The starting design is a helical minibinder of 90 residues, and it has no reliably predicted way of sitting on its target, a DUF6916 domain-containing protein from Sphingomonas.

Target sequence: MTALRFSHFIAGTVYTVSSGDQAWPLALDKVQPLSDSGREGGSFRLEFLGPADPVLPQATYSFSNSDATQDIFIVPVGREGGGIRYEAVFY

Starting binder: MSKEEKVKKKMIEVEGLSESQADRVLKAQFFYEFLFRSLQFLKKRGFKEENIEEMYKNLEKADKNGQGPKLSKEESIALLKALIKILESQ

Modelled complex:
């Protein structure tokens, strides 16, 4: 598996985030490079906004758009603007 | 006492890590802060300590997926328990 880099992610992209037979739209709001940890592909944080309900539990989900599909571990971190904010950290 | 100092103290004194293990864990500042924010949110929704093993399994998958720091199981569980104890004291 090729290591994901922050440059693979474009803020504003809406992903279909799925687990089993269920899917939810999450919009990528922020891409933030982080201090070097030695990770192949660099260290970075992604922030997503999703629907107010349901709150997706901490887990790895399939993120897909027209270009690619990848598995990303996310956690919910708070409510914002009528929805839920999620973070993914590659560190 | 800062949050970092509280976390370190709990990992050593309550969860049994060595000081060098605790220092190594704390170098992953963005990662443990990420976990703490998620735990704060989940506590408001009824998160309980019995869910730690499930949470560790998710972190183990994230590590294999290239998303987390290389922490041992002992280090990861000590961190999670320390963070939860700090949240419970608030």
């Amino acid at each position: 598996m090729t290591a994901l880099r922050f440059s693979h992610f474009i803020a504003g992209t809406v992903y279909t985030v799925s687990s089993g037979d269920q899917a939810w739209p999450l919009a990528l709001d922020k891409v933030q490079p982080l201090s070097d940890s030695g990770r192949e592909g660099g260290s970075f944080r992604l922030e997503f906004l999703g629907p107010a309900d349901p709150v997706l539990p901490q887990a790895t989900y399939s993120f897909s758009n027209s270009d690619a599909t990848q598995d990303i571990f996310i956690v919910p971190v708070g409510r914002e603007g009528g929805g839920i904010r999620y973070e993914a950290v590659f560190y | 006492m800062s949050k970092e100092e509280k976390v370190k103290k709990k990992m050593i004194e309550v969860e049994g890590l060595s000081e060098s293990q605790a220092d190594r864990v704390l170098k992953a500042q963005f990662f443990y802060e990420f976990l703490f924010r998620s735990l704060q949110f989940l506590k408001k929704r009824g998160f309980k300590e019995e869910n730690i093993e499930e949470m560790y399994k998710n972190l183990e998958k994230a590590d294999k997926n290239g998303q987390g720091p290389k922490l041992s199981k002992e280090e990861s569980i000590a961190l999670l328990k320390a963070l939860i104890k700090i949240l419970e004291s608030q």

Every structure and every effect on binding described here is computed, not measured. Each variant makes its replacements in the current lead, initially the starting design, and is compared with it.

## Variant 1: positions 27 and 41

Q: What do p.Lys27Gln in helix 2 and p.Phe41Ile in helix 3 do together?

A: The variant ranks worse and is dropped. It loses a positive charge and an aromatic ring, but neither design docks convincingly, so contacts cannot explain the decline.

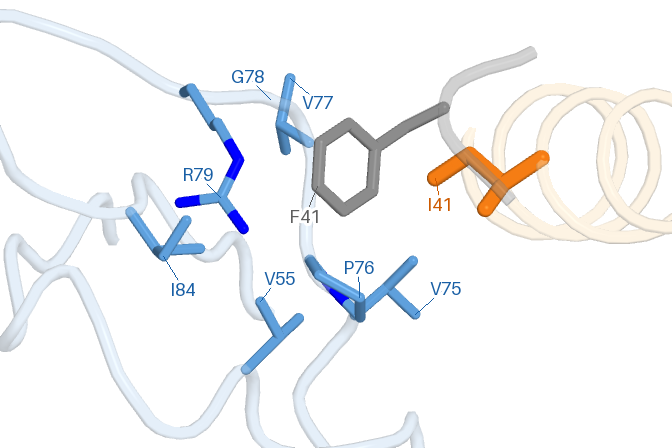
The site of p.Phe41Ile with target Val55, Val75 to Arg79 and Ile84, showing the old side chain in gray, the new in orange and the target in blue. In every panel, a dashed line is a polar contact in that particular model; a bond that most other predictions lack is treated as absent in the text.

## Variant 2: position 69

Q: How does the loop replacement p.Pro69Arg fare?

A: Computed binding goes down, so Pro69 stays. Arginine adds charge and frees a backbone that proline restrains, but the pose remains too uncertain to assign a cause.

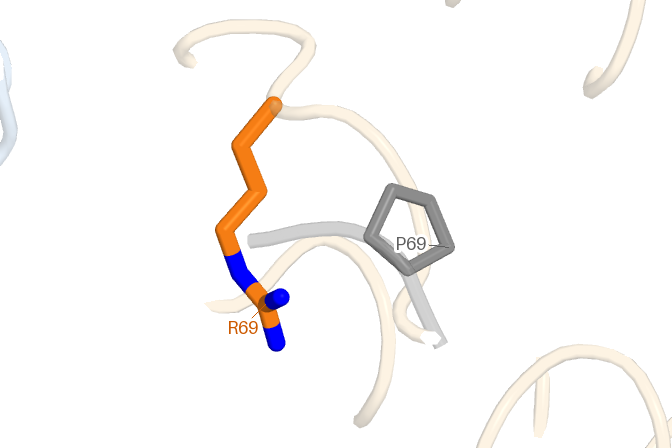
The site of p.Pro69Arg, with the old binder overlaid on the new pose and no target residue near enough to draw.

## Variant 3: position 67

Q: What about p.Gln67Asn, in the same loop?

A: It is expected to reduce affinity and is discarded. The amide survives on a shorter side chain, with no dependable contacts to compare.

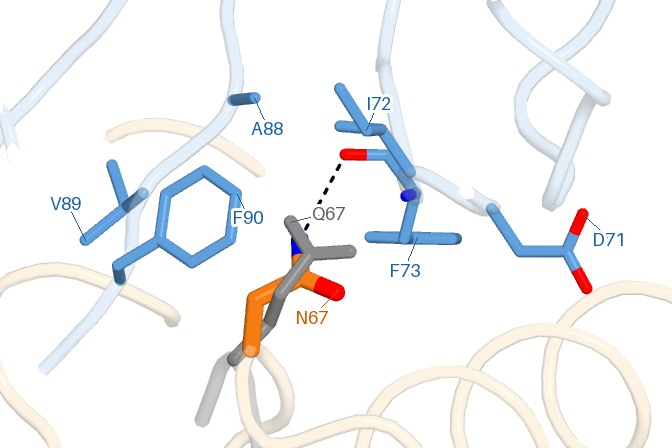
A view of p.Gln67Asn with target Asp71 to Phe73 and Ala88 to Phe90.

## Variant 4: position 27

Q: What happens with p.Lys27His?

A: The ranking is essentially unchanged, and Lys27 stays. With either the charged chain or the mostly neutral ring, the binder's placement is unresolved.

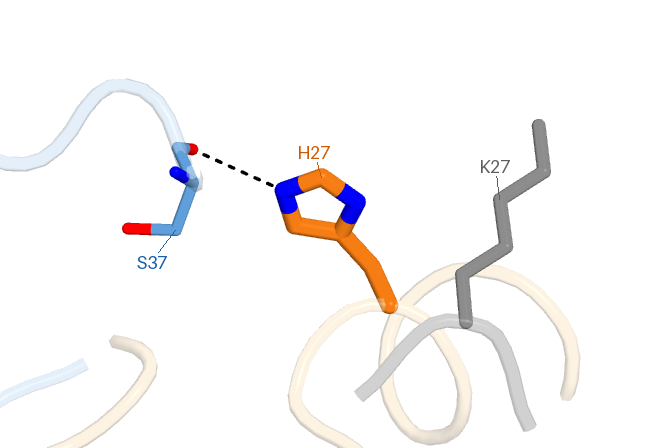
The site of p.Lys27His with target Ser37.

## Variant 5: positions 34 and 47

Q: What follows from p.Phe34Ala in helix 3 and p.Phe47Leu in the next loop?

A: The pair is expected to enhance affinity greatly and becomes the current lead. A credible pose emerges, with binder Ala34 lightly touching target Val75, Val77, Glu87 and Val89, and binder Leu47 resting on target Val55. Removing the ring at 34 may let the helix settle against the target's strands, while leucine suits a nonpolar neighbor. Their separate contributions are unknown.

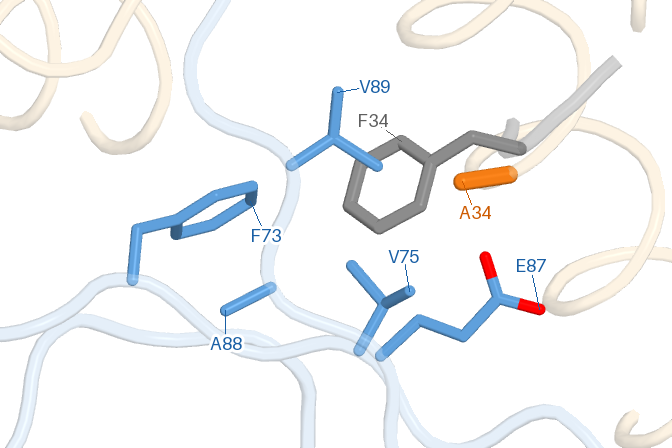
A view of p.Phe34Ala with target Phe73, Val75 and Glu87 to Val89.

## Variant 6: position 30

Q: Does p.Phe30Thr in helix 3 make a difference?

A: Computed binding holds about steady, and the lead is unchanged. Binder Phe30 lies against target Leu34 and Tyr91; threonine keeps Leu34 and exchanges Tyr91 for Val89. The ring appears dispensable.

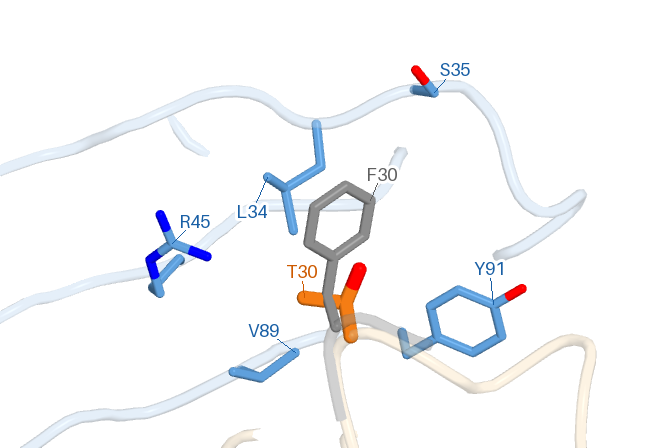
The site of p.Phe30Thr with target Leu34, Ser35, Arg45, Val89 and Tyr91.

## Variant 7: positions 41 and 42

Q: How do p.Phe41Met and p.Leu42Tyr, neighbors in helix 3, perform?

A: They rank worse and are dropped. Methionine keeps Phe41's contacts with target Pro76, Val77 and Gly78 and adds Val55 and Ile84, while binder Ser38 gains target Pro76. Tyrosine loses Leu42's faint touch on target Val55 and Pro76. A rigid ring may suit 41 better, or tyrosine may fit poorly at 42; broader contact alone is no guarantee.

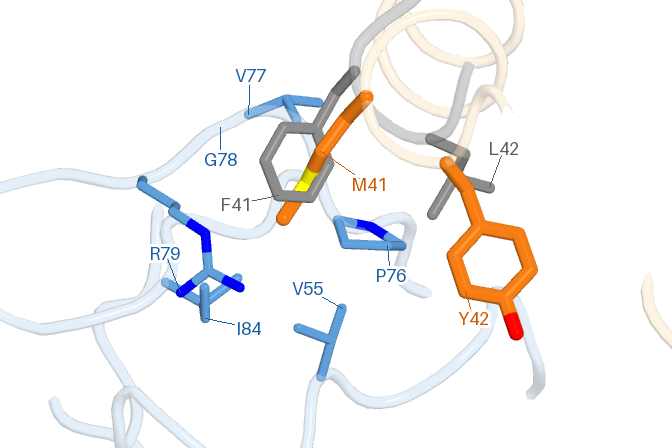
A view of p.Phe41Met and p.Leu42Tyr with target Val55, Pro76 to Arg79 and Ile84.

## Variant 8: position 66

Q: What does the loop replacement p.Gly66Trp bring?

A: Computed binding falls sharply, so Gly66 stays. Its backbone hydrogen-bonds to target Arg39, whereas the variant has no reliable pose. The loop probably needs glycine's small size or unusual backbone freedom.

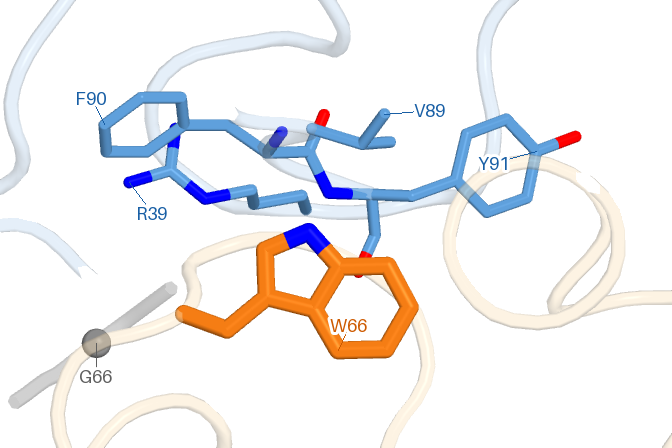
The p.Gly66Trp variant overlaid on the earlier pose, with target Arg39 and Val89 to Tyr91.

## Variant 9: positions 31 and 37

Q: What comes of p.Phe31Asp with p.Arg37Gln, both in helix 3?

A: The variant ranks far worse and is rejected. In the lead, binder Phe31 touches target Phe73 and Val89. Binder Arg37 leans on target Val77 and forms a salt bridge with Glu87, despite the like charge of target Arg45 nearby. The variant no longer docks convincingly; a carboxylate against nonpolar residues, the missing salt bridge, or both could be responsible.

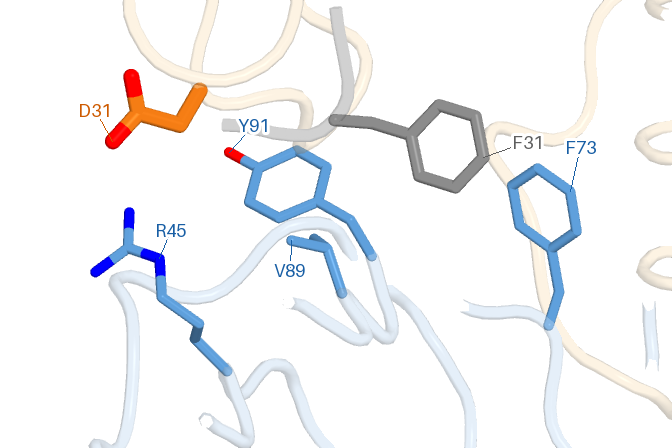
The site of p.Phe31Asp, overlaid on the earlier pose, with target Arg45, Phe73, Val89 and Tyr91.

## Variant 10: position 61

Q: How does p.Lys61Trp in helix 4 compare?

A: It is expected to reduce affinity greatly, and Lys61 stays. Lysine lies along target Thr60, which tryptophan only grazes. A flexible, charged chain may suit this spot better, though that small contact change hardly explains so large a drop.

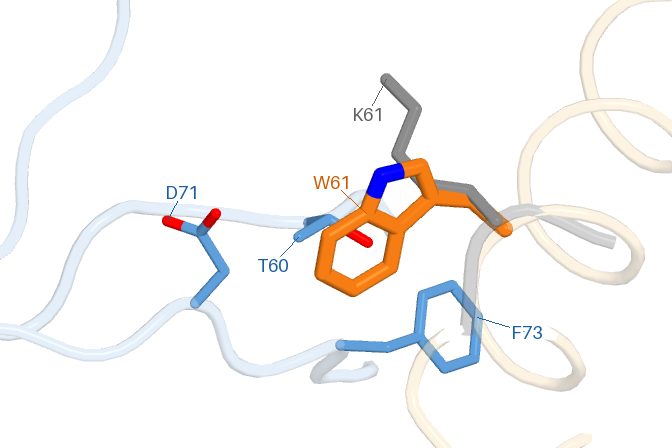
A view of p.Lys61Trp with target Thr60, Asp71 and Phe73.

## Variant 11: position 27

Q: What does p.Lys27His do in the present lead?

A: The ranking again stays about level, and lysine is retained. The backbone hydrogen bond from binder 27 to target Tyr91 gives way to a glancing contact. Meanwhile binder Ser38 touches and hydrogen-bonds to target Gln58, and binder Phe41 reaches target Arg79, perhaps offsetting the loss.

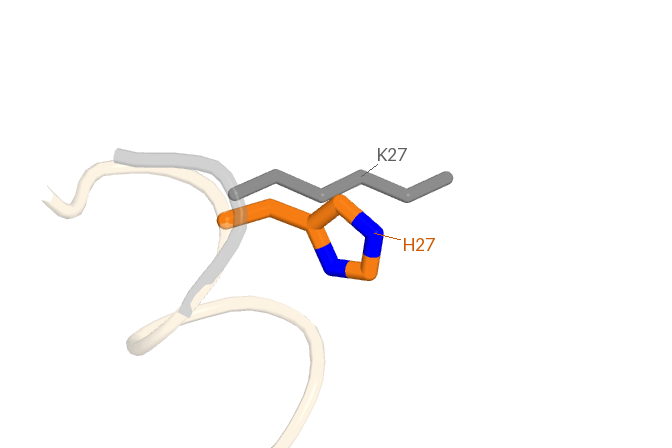
The site of p.Lys27His, with no target residue near enough to draw.

## Variant 12: position 67

Q: And the loop replacement p.Gln67Trp?

A: Computed binding drops steeply, and the variant is discarded. Binder Gln67 hydrogen-bonds to the backbones of target Phe73 and Val89, nestles against Phe73 and Phe90, and pairs its own backbone with that of target Tyr91. With tryptophan the pose becomes uncertain, probably because a bulky ring cannot reproduce this amide's bonding.

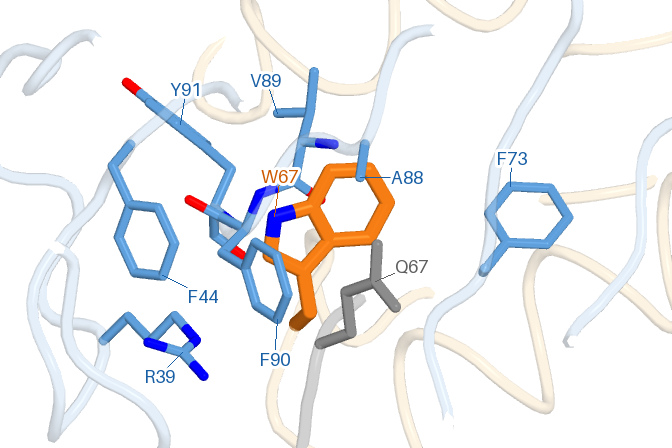
The p.Gln67Trp variant overlaid on the earlier pose, with target Arg39, Phe44, Phe73 and Ala88 to Tyr91.

## Variant 13: positions 30 and 34

Q: What results from p.Phe30Trp with p.Ala34Val in helix 3?

A: The pair ranks worse and is dropped. Tryptophan meets the same target Leu34 and Tyr91 as phenylalanine. Valine presses more firmly than alanine on target Val75, Glu87 and Val89, but both it and binder Arg37 are now out of contact with target Val77. Extra bulk at either position may prop the helix away.

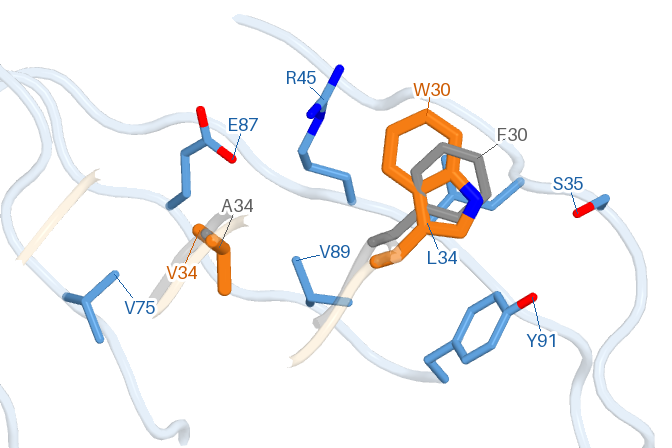
A view of p.Phe30Trp and p.Ala34Val with target Leu34, Ser35, Arg45, Val75, Glu87, Val89 and Tyr91.

## Variant 14: position 50

Q: How does the loop replacement p.Glu50Pro fare?

A: It is expected to enhance affinity and becomes the current lead. Glutamate has no lasting target contact, whereas proline rests against target Gln58 and may stiffen the loop. Binder Asn58 gains a hydrogen bond to that glutamine, and binder Arg45 reaches target Arg79. Binder Phe31 picks up target Tyr91, while it and binder Leu59 leave target Phe73, so the benefit may reflect a wider adjustment.

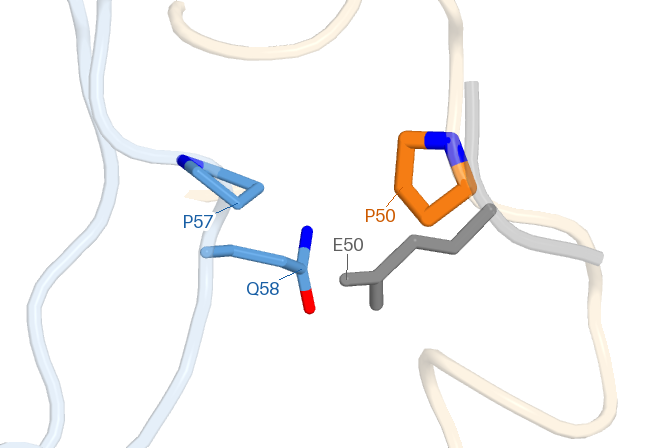
The site of p.Glu50Pro with target Pro57 and Gln58.

## Variant 15: position 31

Q: What does p.Phe31Thr do in helix 3?

A: Computed binding goes up, and this becomes the current lead. Threonine only brushes target Val89 and Tyr91, where phenylalanine sits firmly. However, binder Ala28 now meets target Tyr91, and binder Ala34 settles against target Glu87. A small, neutral residue plausibly lets its neighbors approach, without the charge that aspartate brings in variant 9.

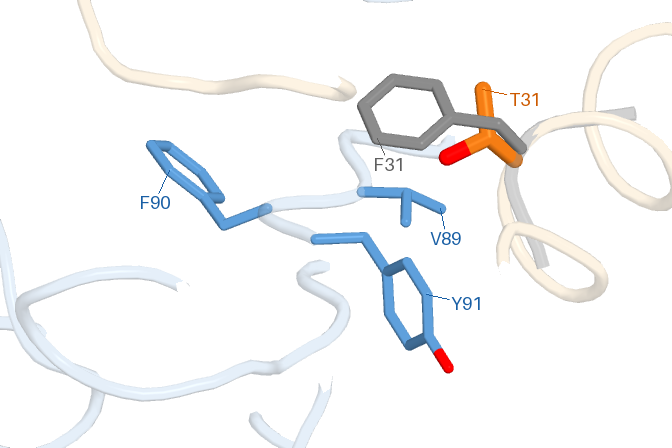
A view of p.Phe31Thr with target Val89, Phe90 and Tyr91.

## Variant 16: positions 30 and 32

Q: What is the effect of p.Phe30Asp with p.Tyr32Val, both in helix 3?

A: The variant ranks better and takes over as the current lead. Aspartate keeps the contact with target Leu34, gives up Tyr91 and forms a salt bridge with target Arg45. Neither residue at binder 32 steadily touches the target. The charge pairing is an appealing explanation, but an indirect contribution from valine cannot be excluded.

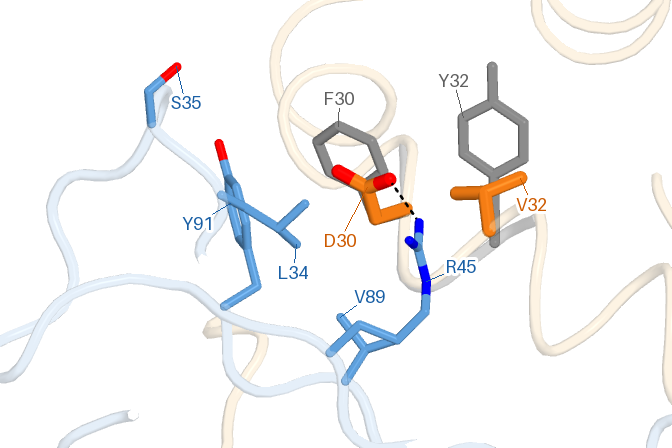
A view of p.Phe30Asp and p.Tyr32Val with target Leu34, Ser35, Arg45, Val89 and Tyr91.

## Variant 17: positions 58 and 61

Q: How do p.Asn58Thr and p.Lys61Leu in helix 4 compare?

A: They are expected to reduce affinity substantially and are rejected. Threonine still touches target Phe73 and both hydrogen-bonds to and rests against target Gln58, but loses asparagine's bond to that residue's backbone. Leucine only skims target Thr60, and binder Leu35 loses target Phe73. Either replacement could matter, though losing Lys61 is also costly in variant 10.

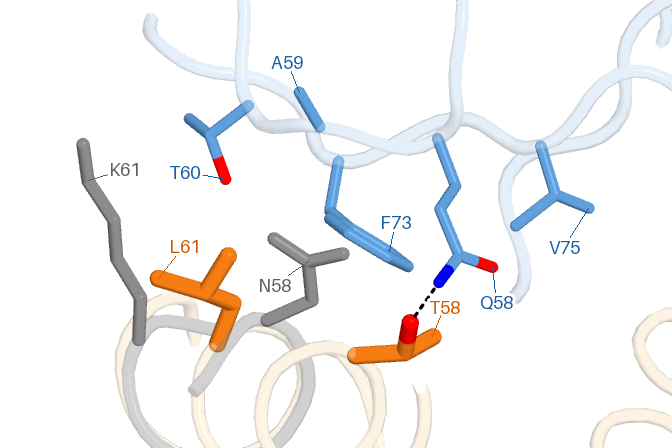
A view of p.Asn58Thr and p.Lys61Leu with target Gln58 to Thr60, Phe73 and Val75.

## Variant 18: positions 61 and 67

Q: What happens with p.Lys61Tyr in helix 4 and p.Gln67Glu in the following loop?

A: Computed binding goes far down, and the lead stands. No trustworthy pose remains to show lysine's contact with target Thr60 or glutamine's hydrogen bonds. Glutamate has glutamine's shape, but its charged side chain cannot donate hydrogen bonds to backbone carbonyls. That may contribute, as may the loss of Lys61.

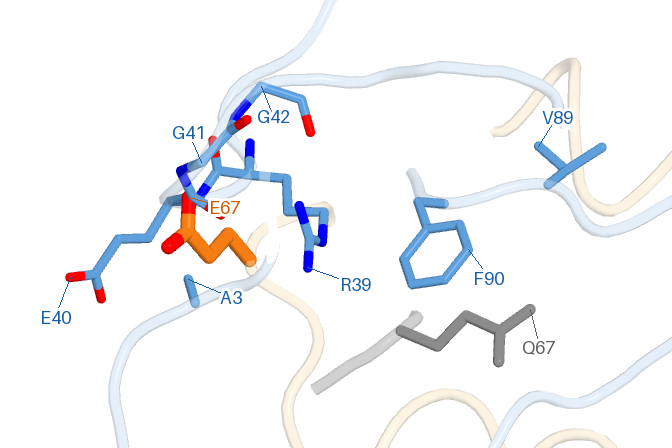
The site of p.Gln67Glu, overlaid on the earlier pose, with target Ala3, Arg39 to Gly42, Val89 and Phe90.

## What this target wants

The best design overall is variant 16, carrying p.Phe30Asp, p.Phe31Thr, p.Tyr32Val, p.Phe34Ala, p.Phe47Leu and p.Glu50Pro. It ranks far better than the start and has a confidently predicted interface.

Final binder: MSKEEKVKKKMIEVEGLSESQADRVLKAQDTVEALFRSLQFLKKRGLKEPNIEEMYKNLEKADKNGQGPKLSKEESIALLKALIKILESQ

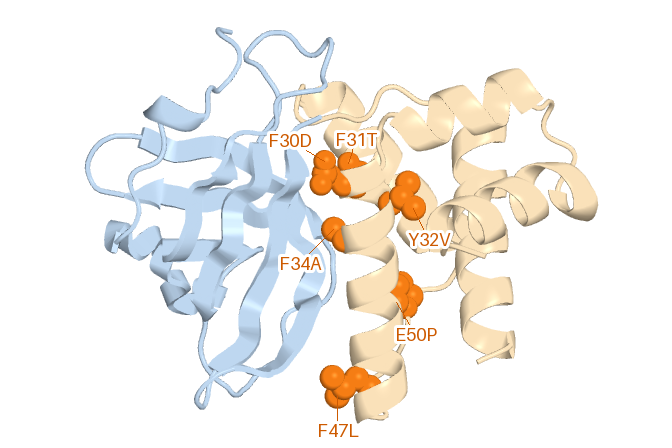
The whole final complex, with the target pale blue, the binder pale orange and side chains that differ from the start as orange spheres.

The predictions favor a helix 3 lying close against the target's strands, with small residues at binder 31 and 34. Charged partners flank them: binder Asp30 for target Arg45, and binder Arg37 for target Glu87. Nonpolar contact comes from binder Leu35 and Ala62 on target Phe73, Phe41 along target Pro76 to Arg79, Leu47 on target Val55, and Pro50 on target Gln58.

They also favor hydrogen bonds to the target's backbone, from binder Ser38 to Pro76, Asn58 to Gln58, and Gln67 to Phe73, Val89 and Tyr91. Glycine is preferred at binder 66, facing target Arg39, and lysine at 61, beside target Thr60.

The computed results argue against bulk at binder 31, 34, 66 and 67, against aromatic or nonpolar substitutes for Lys61, and against giving up the Gln67 amide. Preferences drawn only from paired replacements, including those at 30, 34, 37, 41, 47 and 58, remain tentative.